The starting design is a nanobody that sits against a PadR family transcriptional regulator from Gemmatimonadota, meeting its helices and loops mainly through CDR2 and CDR3.

Target: MTALAPRDLLILAVLADGPSHGYGIIKAVEDRSEHDVLLDPANLYRCLRRMSADGWIDEVEARTGDDRRRTYRITAKGRAILRHEARRLESLLRGLRPSLAGQKR

Starting binder: QVQLVESGGGLVQAGGSLKVSCAASGRISDDYVLAWFRQAPGKEREFVSGIFSSGFTLYADSVKGRFTISRDNTKNTVSLQMDSLKPEDTAVYYCAAGPFDRFDEDDADSMDYWGQGTQVTVSS

Co-folded model of the target and the binder:
């Protein structure tokens, strides 16, 4: 059980909302992170290739009309990974809150 | 419109080295992958190597460790240095370019632009 890099977490979260192609994933990750996490085509390709090999996502076979872009979807395994990481992060945040109590608004 | 022109092919003995180059006549979008494919007689065109504008590289397992792809954005060229050549590397080598979100190593049809190819022949 390995913690997800922020980039991987955001990609899985985007795909949990629905299938998407490369440009859609880049834009959604940037929007969700308020532009703190930027993806370029190479970084995205590497992440998608690894996630596909690990069975976290797979490719939707949709070759209709003029849209020949590769579209990805999250698998049941990918959703389980995402859920597990979300629980880990919530636990970490809960443990941190006593250290931060009364400091910020 | 982009035109791709390969050069540098030729005959070389097994164990030798050769460099092929590809010049583009026009601006290639930063989101395009530049790639080399090859086709031996009687075989399907196969992926050899690719490079993204960021400098990230991909290699087919059969050439990993022997071939090195590089690009020069100021000269609009991509090169493939081929070392430790084997007779099975004999093929026509094609330069190709296509958008990253359609790019598929296993599908040559994912590419938008192709060169005419350059012959590489490796003799024993």
């Amino acid at each position: 059980m390995t913690a997800l890099a922020p980039r991987d977490l955001l990609i899985l979260a985007v795909l949990a909302d629905g299938p998407s192609h490369g440009y859609g994933i880049i834009k959604a990750v940037e929007d969700r992170s308020e532009h703190d996490v930027l993806l370029d085509p190479a970084n995205l390709y590497r992440c998608l290739r690894r996630m596909s090999a690990d069975g976290w996502i797979d490719e939707v076979e949709a070759r209709t009309g003029d849209d020949r872009r590769r579209t990805y979807r999250i698998t049941a395994k990918g959703r389980a990974i995402l859920r597990h990481e979300a629980r880990r992060l919530e636990s970490l945040l809960r443990g941190l809150r006593p250290s931060l109590a009364g400091q910020k608004r | 419109q982009v035109q791709l022109v390969e050069s540098g092919g030729g005959l070389v003995q097994a164990g030798g080295s050769l460099k092929v180059s590809c010049a583009a006549s026009g601006r290639i979008s930063d989101d395009y992958v530049l790639a080399w494919f090859r086709q031996a007689p009687g075989k399907e065109r196969e992926f050899v190597s690719g490079i993204f504008s960021s400098g990230f590289t991909l290699y087919a397992d059969s050439v990993k460790g022997r071939f090195t792809i590089s690009r020069d954005n100021t000269k609009n060229t991509v090169s493939l240095q081929m070392d430790s050549l084997k007779p099975e590397d004999t093929a026509v080598y094609y330069c190709a370019a296509g958008p990253f979100d359609r790019f598929d190593e296993d599908d040559a049809d994912s590419m938008d632009y192709w060169g005419q190819g350059t012959q590489v022949t490796v003799s024993s």

Numbering runs sequentially along each chain, with no antibody scheme. The binder's Asp31 touches target Tyr23, CDR2 lies over target Pro41, Ala42, Tyr45 and Arg46, and CDR3 reaches target Tyr23, Arg49 and the loop from Arg68 to Arg70. All structures and outcomes here are computed predictions about the interface, not measurements.

Q: Binder Asp101 touches target Arg69 and pairs backbones with Arg70. What does changing aspartate 101 to leucine do to binding?

A: It impairs predicted binding, so the start remains the running best. The variant cannot be placed reliably. An acid probably suits this arginine-rich neighborhood better than a hydrocarbon.

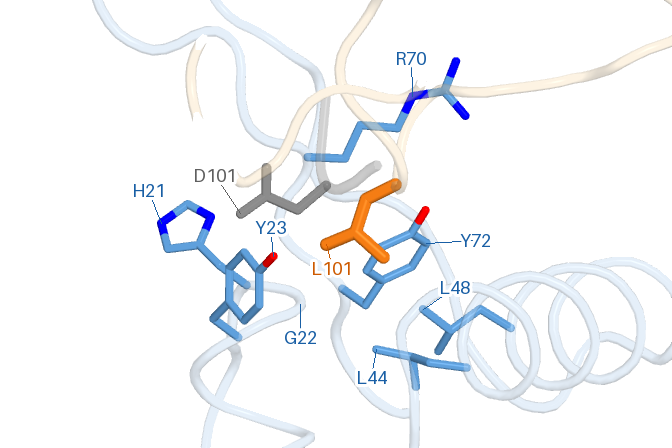
Aspartate 101 to leucine, with the old side chain gray, the new one orange, and target residues including His21, Tyr23 and Arg70 blue. Dashes in these pictures mark polar contacts in a single prediction; the discussion ignores those that don't recur across predictions.

Q: Binder Thr57 has no consistent contact with the target. Is threonine 57 to proline a gain, a loss or a wash?

A: A predicted gain, and it is kept. Proline makes no consistent contact either. Elsewhere, binder Asp104 gains a salt bridge to target Arg49 and binder Arg102 leaves target Arg69, so the benefit may be indirect.

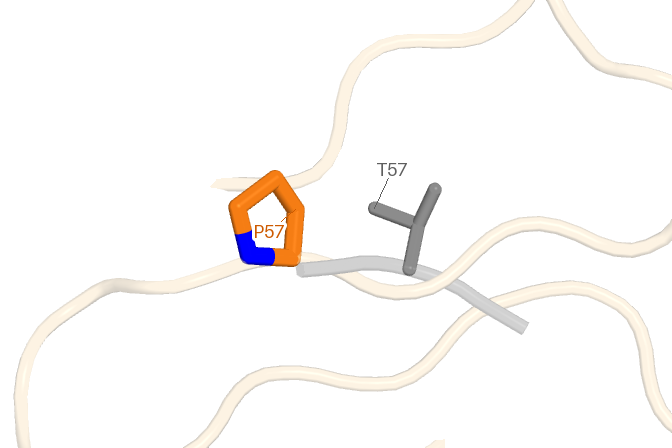
Threonine 57 to proline, with no target residue near enough to draw.

Q: Binder Glu105 hydrogen-bonds to target Tyr45 and forms a salt bridge with Arg49. What does glutamate 105 to tryptophan mean for target engagement?

A: Much weaker predicted engagement, so glutamate stays. No dependable binding arrangement emerges, perhaps because a bulky neutral ring cannot pair with arginine as a carboxylate does.

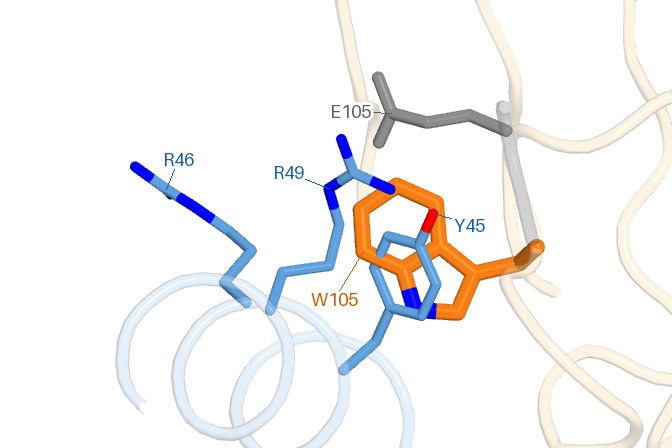
Glutamate 105 to tryptophan, overlaid on the earlier pose beside target Tyr45, Arg46 and Arg49.

Q: Binder Arg102 rests against target Arg68. Does arginine 102 to glutamine compromise binding relative to the running best?

A: No, it is a large predicted improvement and carries forward. Glutamine still touches target Arg68, which gains a hydrogen bond to the backbone of binder Asp109. Removing repulsion between neighboring positive charges is the likely reason.

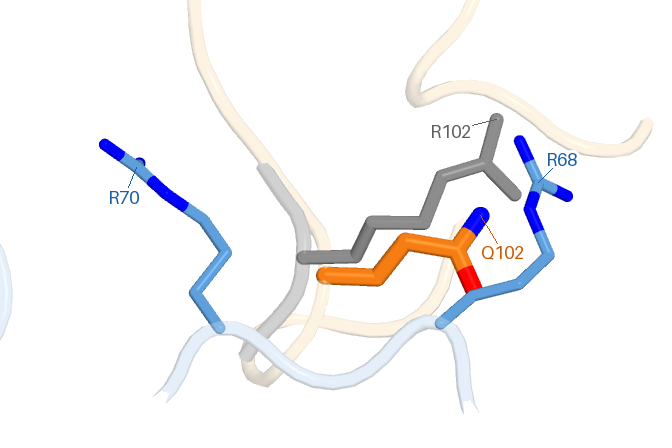
Arginine 102 to glutamine, near target Arg68 and Arg70.

Q: This step combines aspartate 31 to glycine, aspartate 101 to glutamate, glutamine 102 to glutamate and glutamate 105 to proline. The old residues' target contacts include Tyr23, His21, Arg68 and Arg49, respectively. How does binding shift, if at all?

A: Predicted binding shifts sharply downward, and all four are dropped. The binder's placement becomes uncertain. Proline at 105 is a suspect, since it removes an acid and constrains the backbone, but no replacement is isolated.

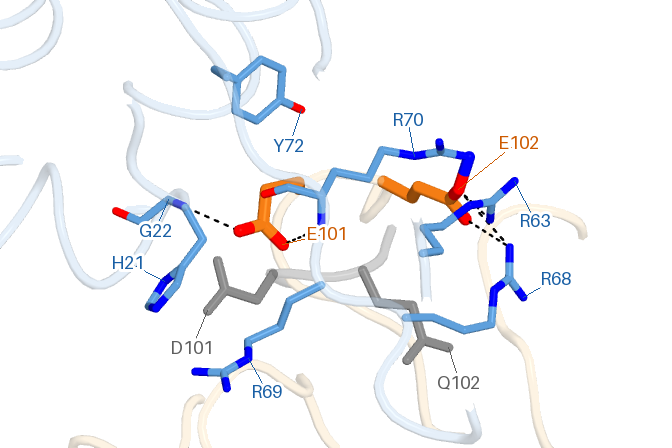
Aspartate 101 to glutamate and glutamine 102 to glutamate, near target His21, Arg68, Arg69 and Arg70.

Q: Binder Phe56 lies against target Ala42 and Arg46. Does phenylalanine 56 to aspartate strengthen or weaken the complex?

A: It strengthens the modelled complex and joins the running best. Aspartate still touches Ala42 and adds a salt bridge to Arg46, which also gains contacts with binder Leu58 and the backbone of binder Pro57. This arginine apparently prefers an opposite charge to a ring.

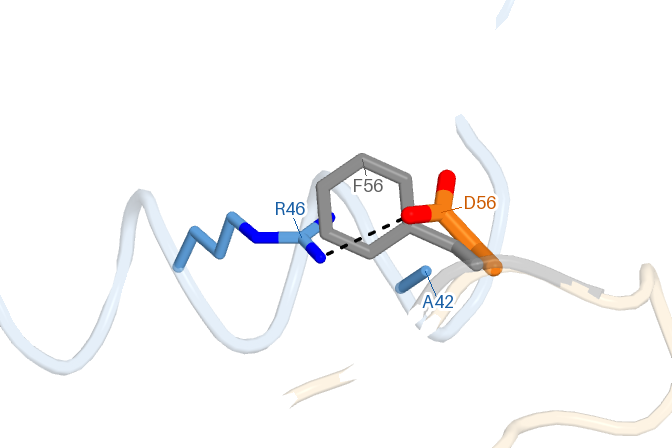
Phenylalanine 56 to aspartate, beside target Ala42 and Arg46.

Q: Next come proline 57 to alanine, glutamine 102 to phenylalanine, glutamate 105 to methionine and serine 110 to aspartate. On the target, the proline's backbone bonds to Arg46, the glutamine touches Arg68, the glutamate holds Tyr45 and Arg49, and the serine grazes Arg68. What does the set do to binding?

A: It greatly impairs predicted binding and is discarded. Binder Asp110 gains a salt bridge to target Arg68, but target Arg49 loses its bridges to binder positions 104 and 105. Those losses may dominate, though the replacements cannot be separated.

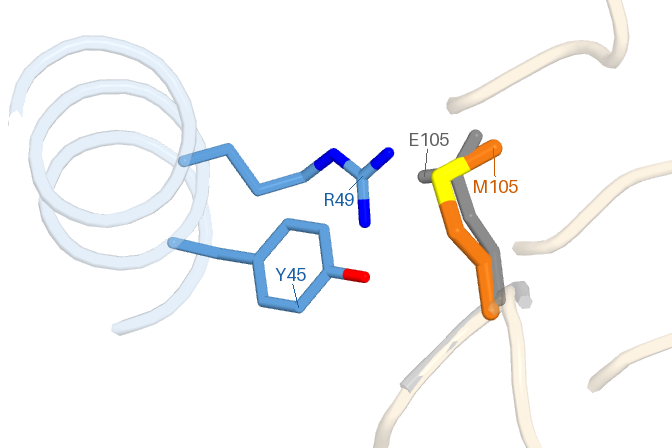
Glutamate 105 to methionine, beside target Tyr45 and Arg49.

Q: Consider serine 53 to alanine, glycine 98 to valine, aspartate 101 to glutamate and aspartate 112 to glutamate. The first two positions lack stable target contacts, Asp101 meets target Arg69 and Arg70, and Asp112 forms a salt bridge with target Arg68. Gain, loss or wash?

A: A predicted gain, and all four are kept. Ala53 and Val98 make no lasting contact, and Glu112 only brushes Arg68. Glu101 hydrogen-bonds to target His21 and the backbone of Gly22 and Tyr23. Its longer reach may help, but aspartate makes those bonds in an earlier model, and no single replacement can take the credit.

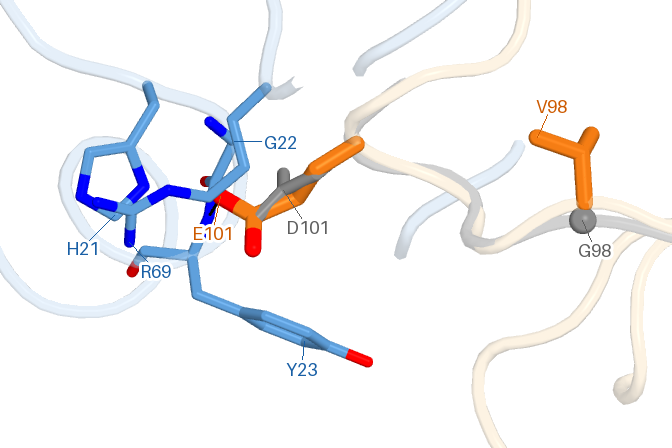
Aspartate 101 to glutamate and glycine 98 to valine, with target His21, Gly22, Tyr23 and Arg69.

Q: Binder Leu58 leans on target Tyr45. What is the consequence of leucine 58 to proline for engagement?

A: Weaker predicted engagement, so leucine stays. Proline loses touch with Tyr45, and binder Asp56 and Pro57 lose their bonds to target Arg46. Despite a new backbone bond from binder Ser54 to target Ala42, proline seems to unsettle CDR2.

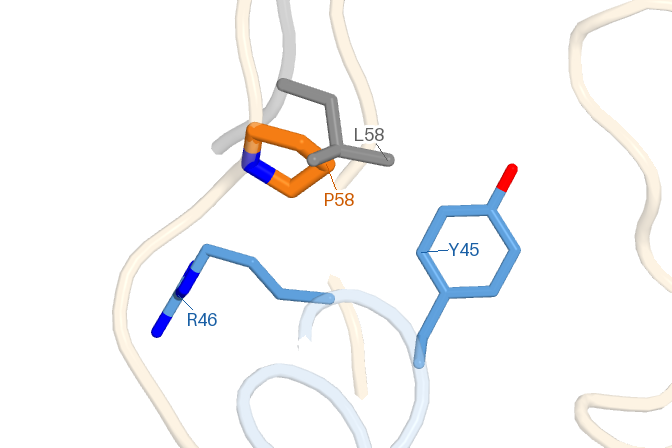
Leucine 58 to proline, near target Tyr45 and Arg46.

Q: Binder Gln102 now hydrogen-bonds to target Arg68. Does glutamine 102 to phenylalanine compromise binding?

A: Yes, predicted binding suffers, and glutamine is retained. The ring touches target Arg68 and Arg69 but cannot supply that hydrogen bond, and binder Asp109 loses its bond to Arg68 too. Polar contact appears to matter more than added surface here.

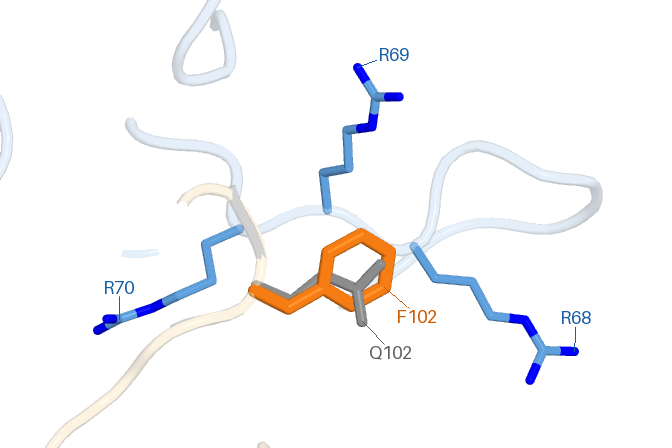
Glutamine 102 to phenylalanine, beside target Arg68, Arg69 and Arg70.

Q: Binder Glu101 links target His21, Gly22 and Tyr23 with Arg69 and Arg70. How does binding shift with glutamate 101 to arginine?

A: It shifts far downward in the prediction, so glutamate remains. Arginine keeps only the Arg69 contact and the backbone pairing with Arg70. A likely cause is that it cannot accept hydrogen bonds from the target's backbone amides, and it adds positive charge beside arginines.

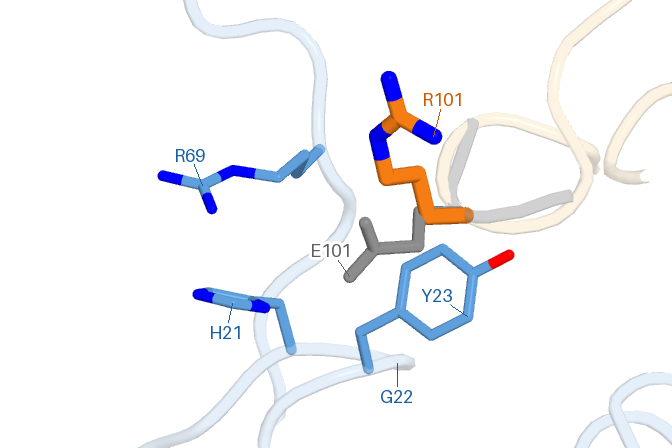
Glutamate 101 to arginine, with target His21, Gly22, Tyr23 and Arg69.

Q: Binder Phe103 presses against target Tyr45 while its backbone bonds to Arg70. Does phenylalanine 103 to isoleucine strengthen or weaken the complex?

A: It greatly weakens the modelled complex and is dropped. Isoleucine still touches Tyr45, but the Arg70 bond disappears and neighboring contacts rearrange, with binder Glu101 losing its bond to target His21. The flat ring may seat CDR3 in a way a branched chain cannot.

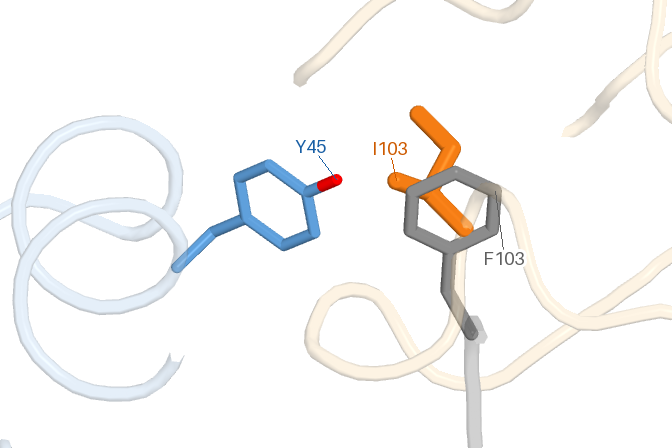
Phenylalanine 103 to isoleucine, beside target Tyr45.

Q: The backbone of binder Pro57 hydrogen-bonds to target Arg46. What does proline 57 to serine do to binding?

A: It leaves predicted binding about unchanged, and the running best keeps proline. Serine makes the same backbone bond, suggesting that proline's ring is dispensable in this design.

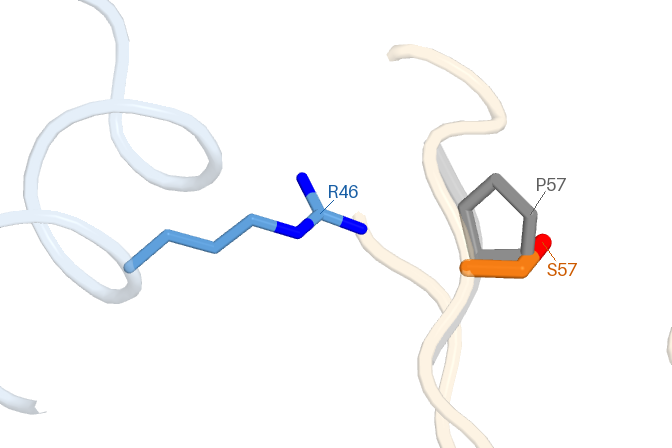
Proline 57 to serine, near target Arg46.

Q: Binder Phe100 nestles among target Gly22, Tyr23, Pro41 and Leu44. Is phenylalanine 100 to lysine a gain, a loss or a wash?

A: A large predicted loss, and it is not kept. The model cannot settle on a placement, plausibly because burying a charge in this mostly nonpolar patch is costly.

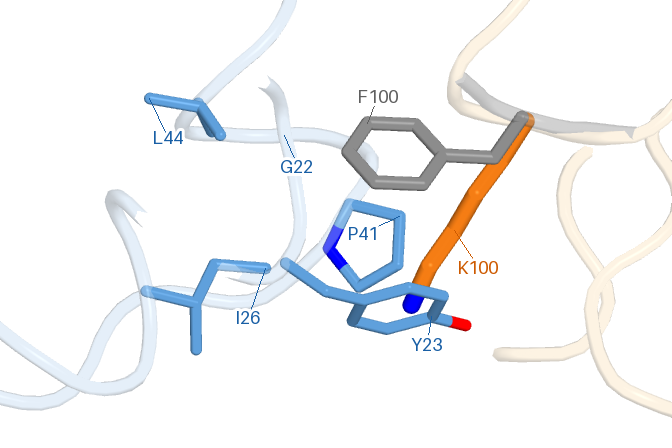
Phenylalanine 100 to lysine, overlaid on the earlier pose with target Gly22, Tyr23, Ile26, Pro41 and Leu44.

Q: With binder Phe100 in that same patch, what follows for engagement from phenylalanine 100 to valine?

A: Much weaker predicted engagement, so phenylalanine stays. The binder adopts a different pose, with valine against target Ala76 and Lys77. Valine is hydrophobic but probably too small to anchor the original site.

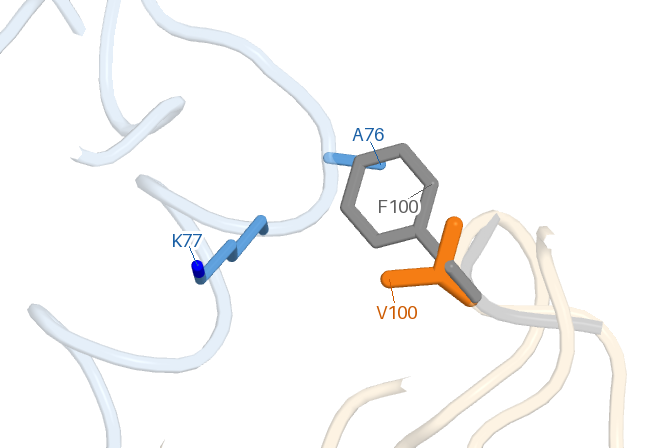
Phenylalanine 100 to valine, with the old binder overlaid on the variant's pose near target Ala76 and Lys77.

Q: Binder Glu105 still holds target Tyr45 and Arg49. Does glutamate 105 to tryptophan compromise binding in the current running best?

A: Yes, predicted binding falls, and glutamate stays. Tryptophan touches Arg49 and keeps the backbone bond to Tyr45, but loses the salt bridge and side-chain hydrogen bond. The penalty is milder than before, perhaps because the rest of the interface now offers more support.

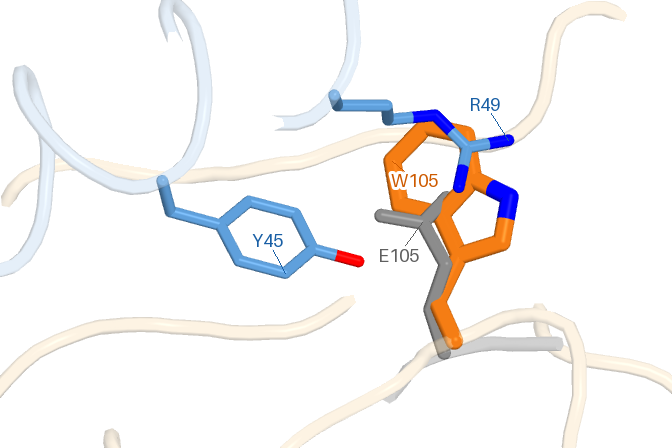
Glutamate 105 to tryptophan, beside target Tyr45 and Arg49.

Q: This step joins phenylalanine 52 to isoleucine, leucine 58 to glutamate, glutamine 102 to glutamate and serine 110 to phenylalanine. Phe52 touches target Pro41, Ala42 and Tyr45, Leu58 also meets Tyr45, and the other two hydrogen-bond to target Arg68. How does binding shift?

A: Predicted binding drops steeply, and none is kept. No trustworthy pose remains. Disrupting the nonpolar cover over Tyr45 could contribute, but the cause cannot be pinned on one replacement.

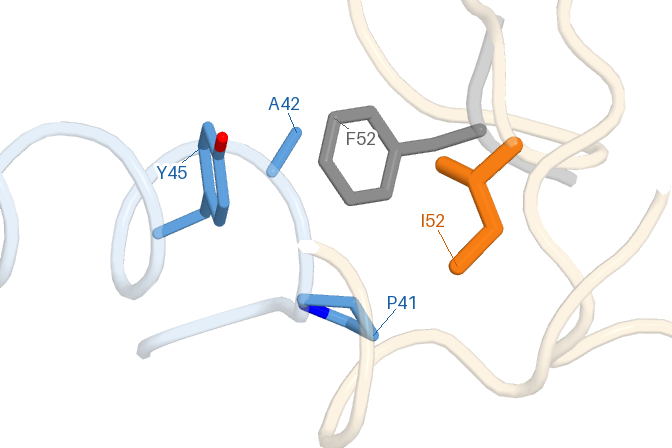
Phenylalanine 52 to isoleucine, overlaid on the earlier pose with target Pro41, Ala42 and Tyr45.

Q: Binder Phe100 contacts target Gly22, Tyr23, Pro41 and Leu44. Does phenylalanine 100 to leucine strengthen or weaken the complex?

A: It greatly weakens the predicted complex, leaving the running best unchanged. The binder has no convincing placement. Together with lysine and valine, leucine suggests that the patch needs the ring's size and shape as well as its hydrophobicity.

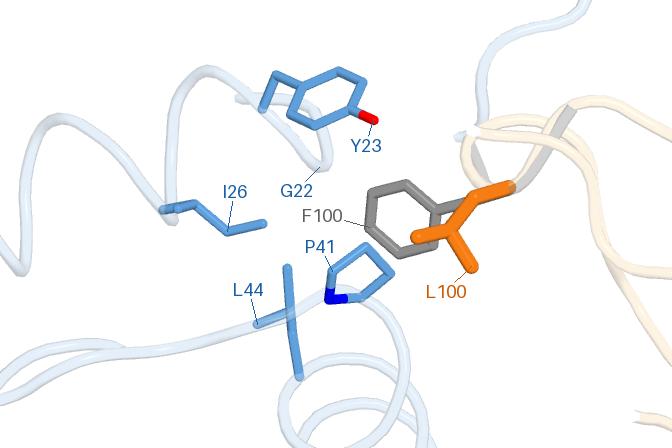
Phenylalanine 100 to leucine, overlaid on the earlier pose with target Gly22, Tyr23, Ile26, Pro41 and Leu44.

The best design overall carries Ala53, Asp56, Pro57, Val98, Glu101, Gln102 and Glu112. Its interface is modelled with confidence, and its predicted binding is far better than the start's.

Final binder: QVQLVESGGGLVQAGGSLKVSCAASGRISDDYVLAWFRQAPGKEREFVSGIFASGDPLYADSVKGRFTISRDNTKNTVSLQMDSLKPEDTAVYYCAAVPFEQFDEDDADSMEYWGQGTQVTVSS

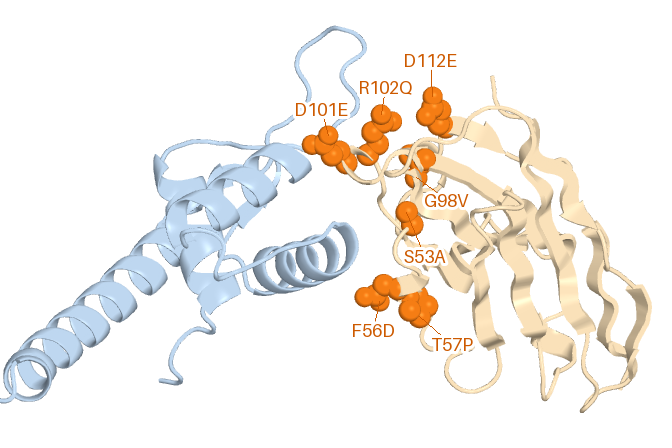
The whole final complex, with the target pale blue, the binder pale orange and side chains that differ from the start as orange spheres.

Against this target, the predictions favor aromatic anchors surrounded by acidic and polar residues. Binder Phe100 fits the patch around target Tyr23 and Pro41, while binder Phe103, Phe52 and Leu58 cover target Tyr45. Acids are favored at binder position 56, facing target Arg46, at 105, facing target Tyr45 and Arg49, and at 101, facing target His21 and the adjacent backbone. At binder position 102, neutral, polar glutamine suits target Arg68 best of the residues tried. Position 57 contacts the target through its backbone and accepts proline or serine.

The predictions argue against positive charge at binder positions 100 to 102, aliphatic substitutes for the rings at 100 and 103, proline at 58, and trading the polar side chains at 101, 102 or 105 for hydrophobic ones.